Mutating a nanobody against the Turnera subulata S-protein homolog

The target is the S-protein homolog from Turnera subulata, possibly a single domain of it: MNFFINHRSLLSLLALSLLLFTTTCSAKLLRVTMFNGRLRTAAMTVHCKSKINDLGPRKLKPAEEFQFEAEASTLYSCEFWLNEEESHLFDIYKPSRDKCATLGCNDNYFFWVLKQDGPCFMKWVNRDYQQICYPWN

The starting binder is this nanobody, numbered sequentially along its chain: QVQLVESGGGLVQAGGSLRLSCAASGIIFRLHAMAWYRQDPGKQRALVARILPGGRANYDDSVKGRFTISRDNAKNTVHLQMNSLKPEDTAVYYCNAYDFEGDTHYWGQGTQVTVSS

Predicted starting complex, target first:
Amino acid sequence: MNFFINHRSLLSLLALSLLLFTTTCSAKLLRVTMFNGRLRTAAMTVHCKSKINDLGPRKLKPAEEFQFEAEASTLYSCEFWLNEEESHLFDIYKPSRDKCATLGCNDNYFFWVLKQDGPCFMKWVNRDYQQICYPWN
Amino acid sequence: QVQLVESGGGLVQAGGSLRLSCAASGIIFRLHAMAWYRQDPGKQRALVARILPGGRANYDDSVKGRFTISRDNAKNTVHLQMNSLKPEDTAVYYCNAYDFEGDTHYWGQGTQVTVSS
């Protein structure tokens, strides 16, 4: 009884193995939320993008939020229109800055409060909340 | 004037359940993170559970899977469902509101939870 394993079948198995390996090595997903903490002002518009994803403009009324998933290696920058005349750019997720070991994020969850003077990251520590604020540029 | 009023505490046998409630007034509720803390005699208050305006919750490891925090933004209430209670859960439980804009905590007066063997 002769078994013939041709090299096309072996190459197909190797290719399938490589495809399965690459899919199992997908980048870690994070959740980024921006909360409009500017209660007594008009709505603001937030427009976030990476090099390959444009999330489109989002109008946020006071106490509304916008949330998206990001790969841990992908920079997301947003333009924040506080009104028709004032806008600011801020990297809402920056891989070189935003590490859970440094920021103390929980379950890969990044929560930003958008305040009049800039975005503030909500850091959870066991006994206290802390905000890390970045004044508008 | 800010007021946080807790209710639902009491005495329960181990393995039992309680539901704590907190009614908030005098705050803009949706601008606050809400939480439950516990305090043992002679110790500092410790965070048990926190919930953000959008409903995202975080738990101390000792209560994960047993306790559930929830909030009702329309009624200005926050709740702690406490299941599978253990004697170690005995403490005074405090409702807490954290004002994102003012970076300020507000506290209720506390409600006693006692879990008997």

Every structure, gain and setback described here is computed, not measured.

The first design mutates binder leucine 31 to isoleucine, arginine 56 to tyrosine and histidine 105 to asparagine. It scores below the starting nanobody, which remains the incumbent, the best design so far. In CDR1, Leu31 lies against target Phe35 and Leu39, whereas Ile31 reaches only Leu39. In CDR2, position 56 gives up its salt bridge to target Asp107. Either loss could matter.

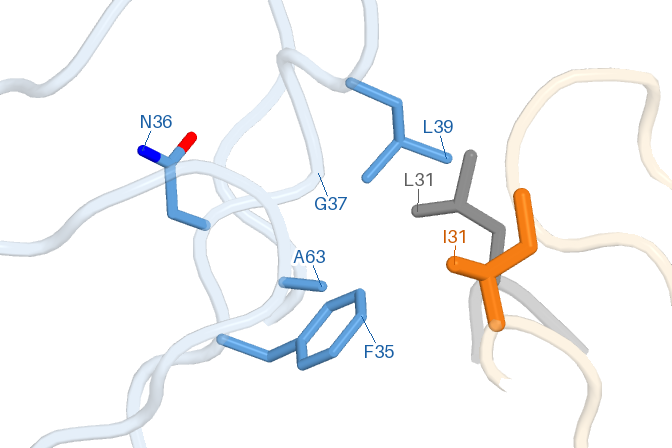
Leucine 31 to isoleucine near target Phe35 and Leu39, with the old side chain gray, the new one orange and target residues blue. Dashes in these pictures mark polar contacts in a single prediction; the text counts only contacts that most of the models share.

Mutating just arginine 56 to tyrosine and histidine 105 to asparagine ranks better, and this pair becomes the incumbent. Tyr56 still rests on target Tyr109 and now hydrogen bonds to target Asp107 and the Asn106 backbone. Asn105 in CDR3 only grazes the target, so the tyrosine is the likelier contributor. The comparison also singles out Ile31 as the previous design's liability.

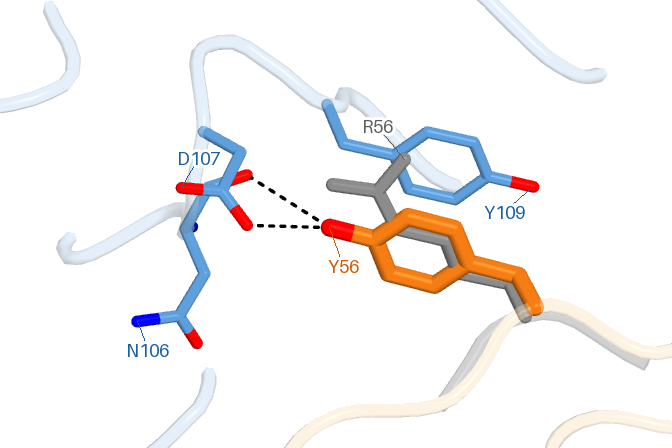
Arginine 56 to tyrosine beside target Asn106, Asp107 and Tyr109.

With isoleucine 28 to leucine and leucine 31 to valine, the design scores far below the incumbent. Leu28 loses the contact Ile28 makes with target Leu39, although Val31 still meets target Phe35 and Leu39. Both mutations preserve hydrophobicity, which suggests that side chain shape matters in this part of CDR1.

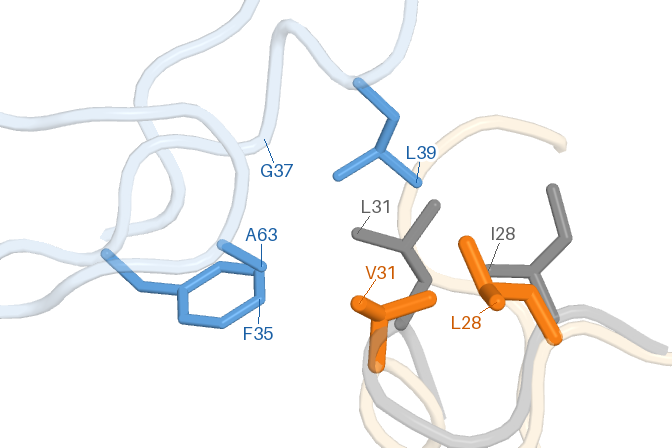
Isoleucine 28 to leucine and leucine 31 to valine, with target Phe35 and Leu39.

Tyrosine 56 to valine, made alone, ranks worse. Valine keeps the contact with target Tyr109, but its short, nonpolar side chain cannot hydrogen bond to target Asn106 or Asp107. Those bonds probably account for part of the tyrosine's value.

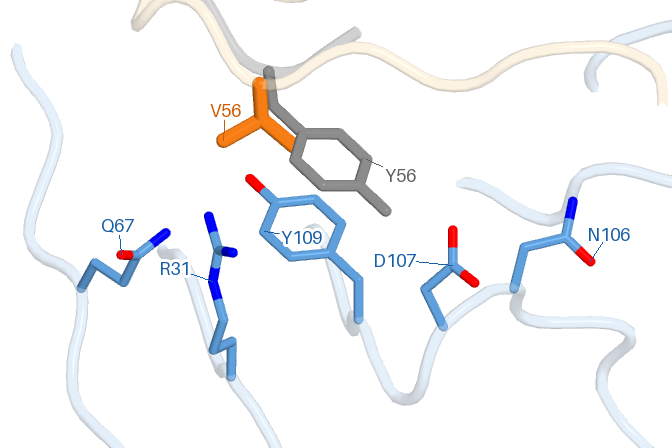
Tyrosine 56 to valine near target Asn106, Asp107 and Tyr109.

The next design combines tyrosine 56 to proline, asparagine 58 to glutamine and aspartate 103 to tyrosine, and ranks far worse. It cannot be placed reliably on the target, so there are no new contacts to interpret. Proline removes the tyrosine's hydroxyl and restricts the backbone, a plausible cause that cannot be separated from the other mutations.

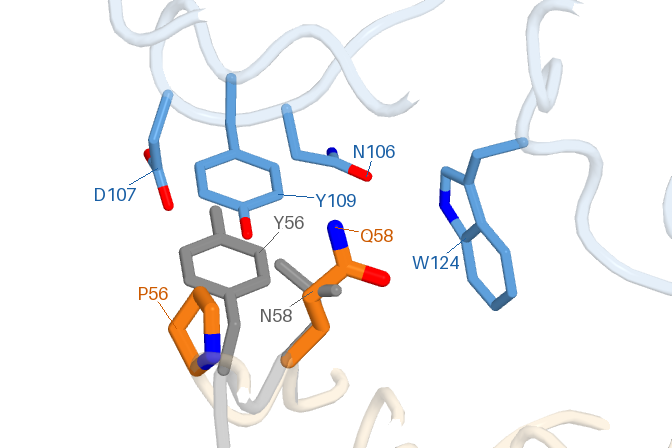
Tyrosine 56 to proline and asparagine 58 to glutamine, overlaid on the incumbent's pose near target Asn106, Asp107, Tyr109 and Trp124.

Histidine 32 to isoleucine scores below the incumbent. Neither side chain holds a lasting contact with the target from this CDR1 position. Elsewhere, target Leu39 loses binder Ile28 and gains binder Glu101 as a neighbor, but the contacts do not clearly explain the result.

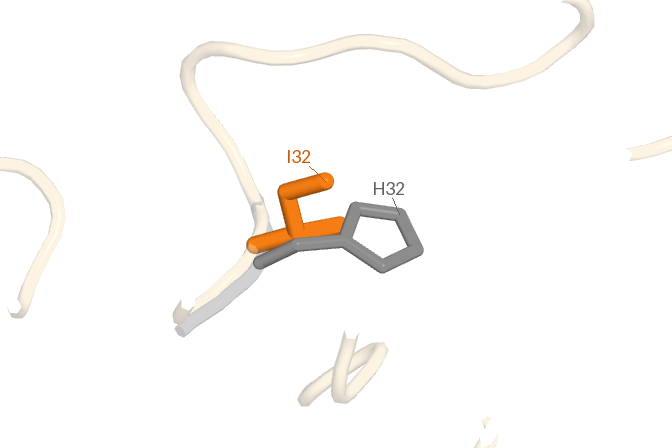
Histidine 32 to isoleucine, with no target residue near enough to draw.

Together, leucine 31 to isoleucine, alanine 57 to threonine and phenylalanine 100 to tyrosine rank far worse. The binder shifts, and Ile31 again misses target Phe35. In CDR3, Phe100 sits against target Phe35, Phe111, Val113 and Met122; Tyr100 loses Phe111 and a backbone hydrogen bond to target Gln131. Position 57 stays off the interface. A hydroxyl may suit this nonpolar patch poorly, though Ile31 could share the blame.

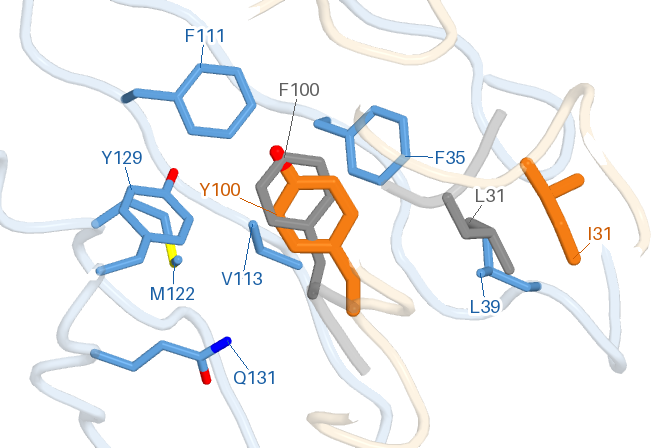
Phenylalanine 100 to tyrosine and leucine 31 to isoleucine among target Phe35, Leu39, Phe111, Val113 and Met122.

Pairing arginine 50 to phenylalanine with tyrosine 98 to threonine scores far below the incumbent. Phe50 in CDR2 preserves the arginine's packing against target Trp124 and Tyr129. Tyr98 in CDR3 lies against target Met122 and Tyr129 and hydrogen bonds to Gln131, while Thr98 merely brushes Tyr129. Threonine seems too short for the job, and the hydrogen bonds of binder Tyr56 disappear too.

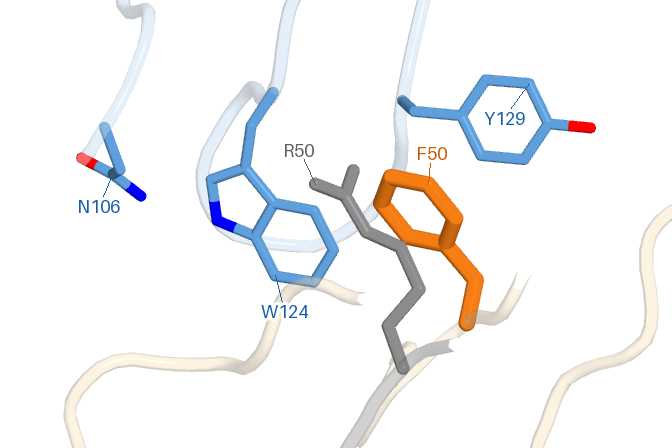
Arginine 50 to phenylalanine beside target Asn106, Trp124 and Tyr129.

Aspartate 103 to glutamate scores above the incumbent and is carried forward. Asp103 in CDR3 hardly reaches target Gln131, whereas Glu103 rests against it and forms a salt bridge with target Lys115. The extra methylene apparently brings the same negative charge within reach of a partner.

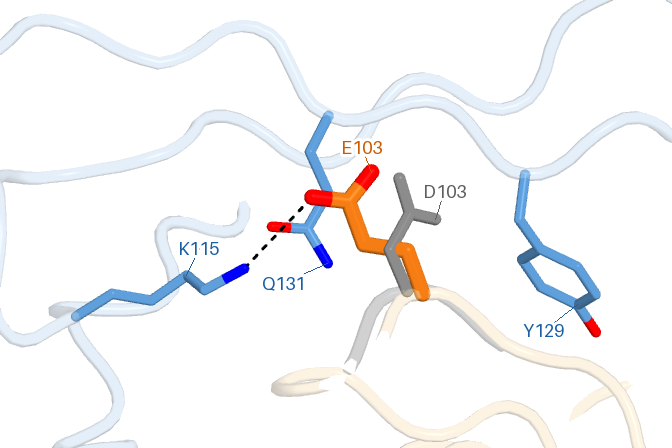
Aspartate 103 to glutamate with target Lys115, Tyr129 and Gln131.

In CDR1, phenylalanine 29 to aspartate, arginine 30 to serine and histidine 32 to isoleucine together rank better, and all three join the incumbent. Where Phe29 has no stable contact, Asp29 touches target Leu39 and forms a salt bridge with Arg40. Ile32 now meets target Phe35. In exchange, Ser30 gives up target Ala63, and binder Leu31 leaves target Phe35 and Leu39. Binder Arg50 also gains hydrogen bonds to target Asn106 and Tyr129. Since Ile32 ranks worse when introduced alone, its effect appears to depend on its neighbors.

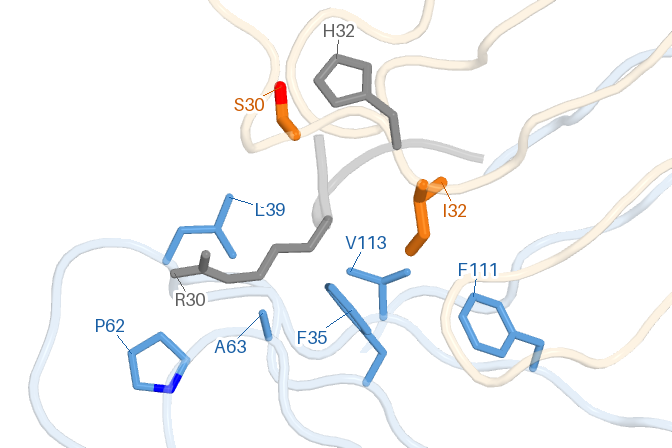
Histidine 32 to isoleucine and arginine 30 to serine near target Phe35, Leu39 and Ala63.

A design carrying leucine 52 to tyrosine and tyrosine 98 to aspartate ranks far worse. Position 52 in CDR2 keeps target Phe111 but trades Tyr109 for Met122. Asp98 hydrogen bonds to target Tyr129 but loses the ring's packing and the bond to Gln131. The binder moves, and its Asp29 parts from target Arg40. Added bulk at 52 and a charge beside nonpolar residues at 98 may both contribute.

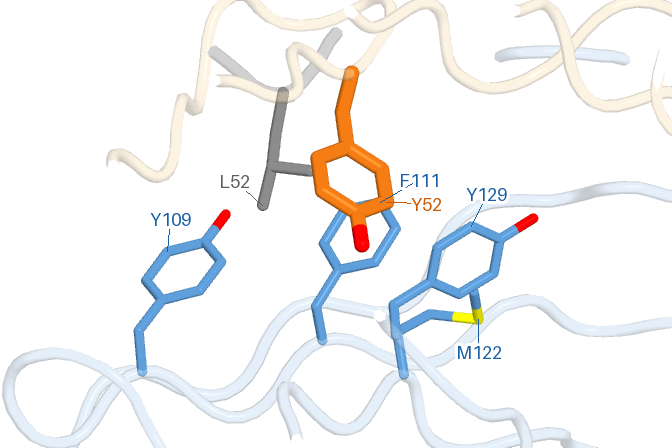
Leucine 52 to tyrosine among target Tyr109, Phe111, Met122 and Tyr129.

Reverting aspartate 29 to phenylalanine, isoleucine 32 to histidine and tyrosine 56 to arginine scores below the incumbent. The pose changes, and binder positions 29 and 32 disengage while Ile28 and Leu31 regain contacts. Arg56 lacks the tyrosine's hydrogen bonds and lies near target Arg31, where the like charges may repel.

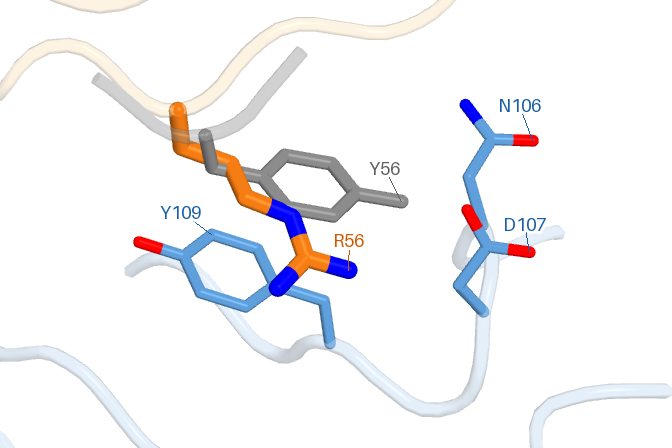
Tyrosine 56 to arginine beside target Asn106, Asp107 and Tyr109.

On its own, serine 30 to aspartate ranks far worse. Both side chains only skim target Leu39, but neighboring binder Asp29 loses its hold on target Leu39 and Arg40. Adjacent negative charges may rearrange the loop, so a residue with little contact of its own can still matter.

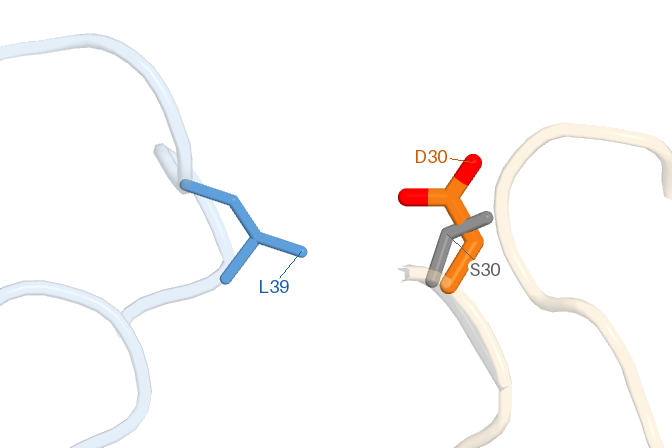
Serine 30 to aspartate near target Leu39.

Mutating phenylalanine 100 to glutamate and glutamate 101 to glycine scores far below the incumbent. Glu100 gains a salt bridge with target Lys115 but loses target Phe35 and Gly37, and Gly101 forfeits a salt bridge with target Arg40. The new charge pair apparently cannot repay these losses, and glycine may also loosen CDR3.

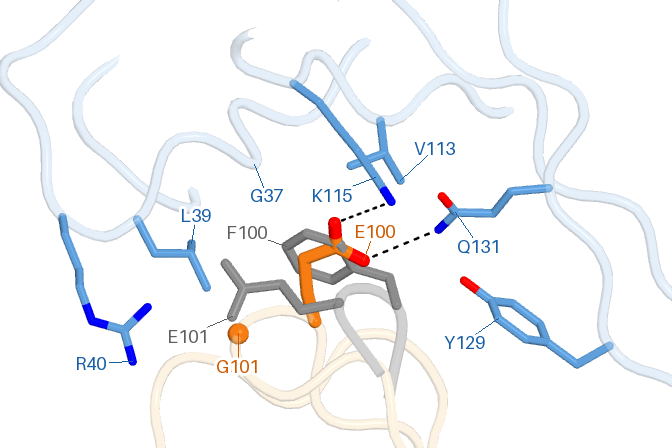
Phenylalanine 100 to glutamate and glutamate 101 to glycine, with target Leu39, Arg40, Val113 and Lys115.

Leucine 52 to tyrosine combined with proline 53 to leucine ranks far worse. Position 52 still contacts target Tyr109 and Phe111, and position 53 target Phe35. However, binder Tyr56 loses its hydrogen bonds and binder Arg50 leaves target Trp124. Larger side chains, or the loss of proline's rigidity, may distort CDR2.

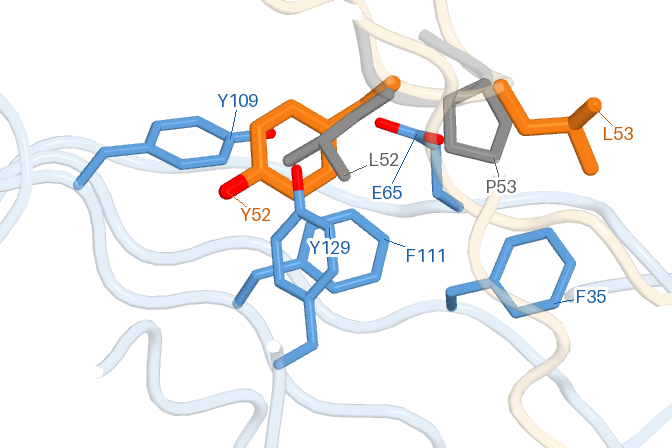
Leucine 52 to tyrosine and proline 53 to leucine near target Phe35, Tyr109 and Phe111.

The best design overall carries phenylalanine 29 to aspartate, arginine 30 to serine, histidine 32 to isoleucine, arginine 56 to tyrosine, aspartate 103 to glutamate and histidine 105 to asparagine. It ranks far better than the starting nanobody, and its interface is predicted with confidence.

Its sequence is: QVQLVESGGGLVQAGGSLRLSCAASGIIDSLIAMAWYRQDPGKQRALVARILPGGYANYDDSVKGRFTISRDNAKNTVHLQMNSLKPEDTAVYYCNAYDFEGETNYWGQGTQVTVSS

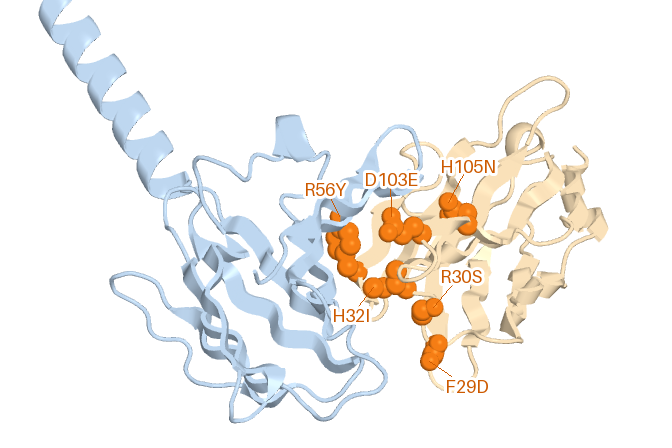
The final complex, with the target pale blue, the binder pale orange and side chains that differ from the start as orange spheres.

Against this target, the predictions favor a nonpolar center with polar partners around it. Binder Phe100 and Tyr98 supply rings for target Phe35, Val113, Met122 and Tyr129, while the compact Leu52 and Pro53 cover target Tyr109, Phe111 and Phe35. These four are only ever mutated in combinations, so their individual importance is inferred. At binder position 56, the preference is for tyrosine, which both packs and hydrogen bonds, with Arg50 nearby bonding to target Asn106 and Tyr129.

The predictions also favor acidic binder residues at 29 and 101, facing target Arg40, and glutamate's reach at 103, which keeps its contact with target Gln131 in the final design, though not its salt bridge. In CDR1, Asp29, Ser30 and Ile32 are favored as a set. They disfavor aspartate at binder position 30 beside Asp29, valine at 56, and combinations that enlarge position 52 or remove the rings at 98 or 100.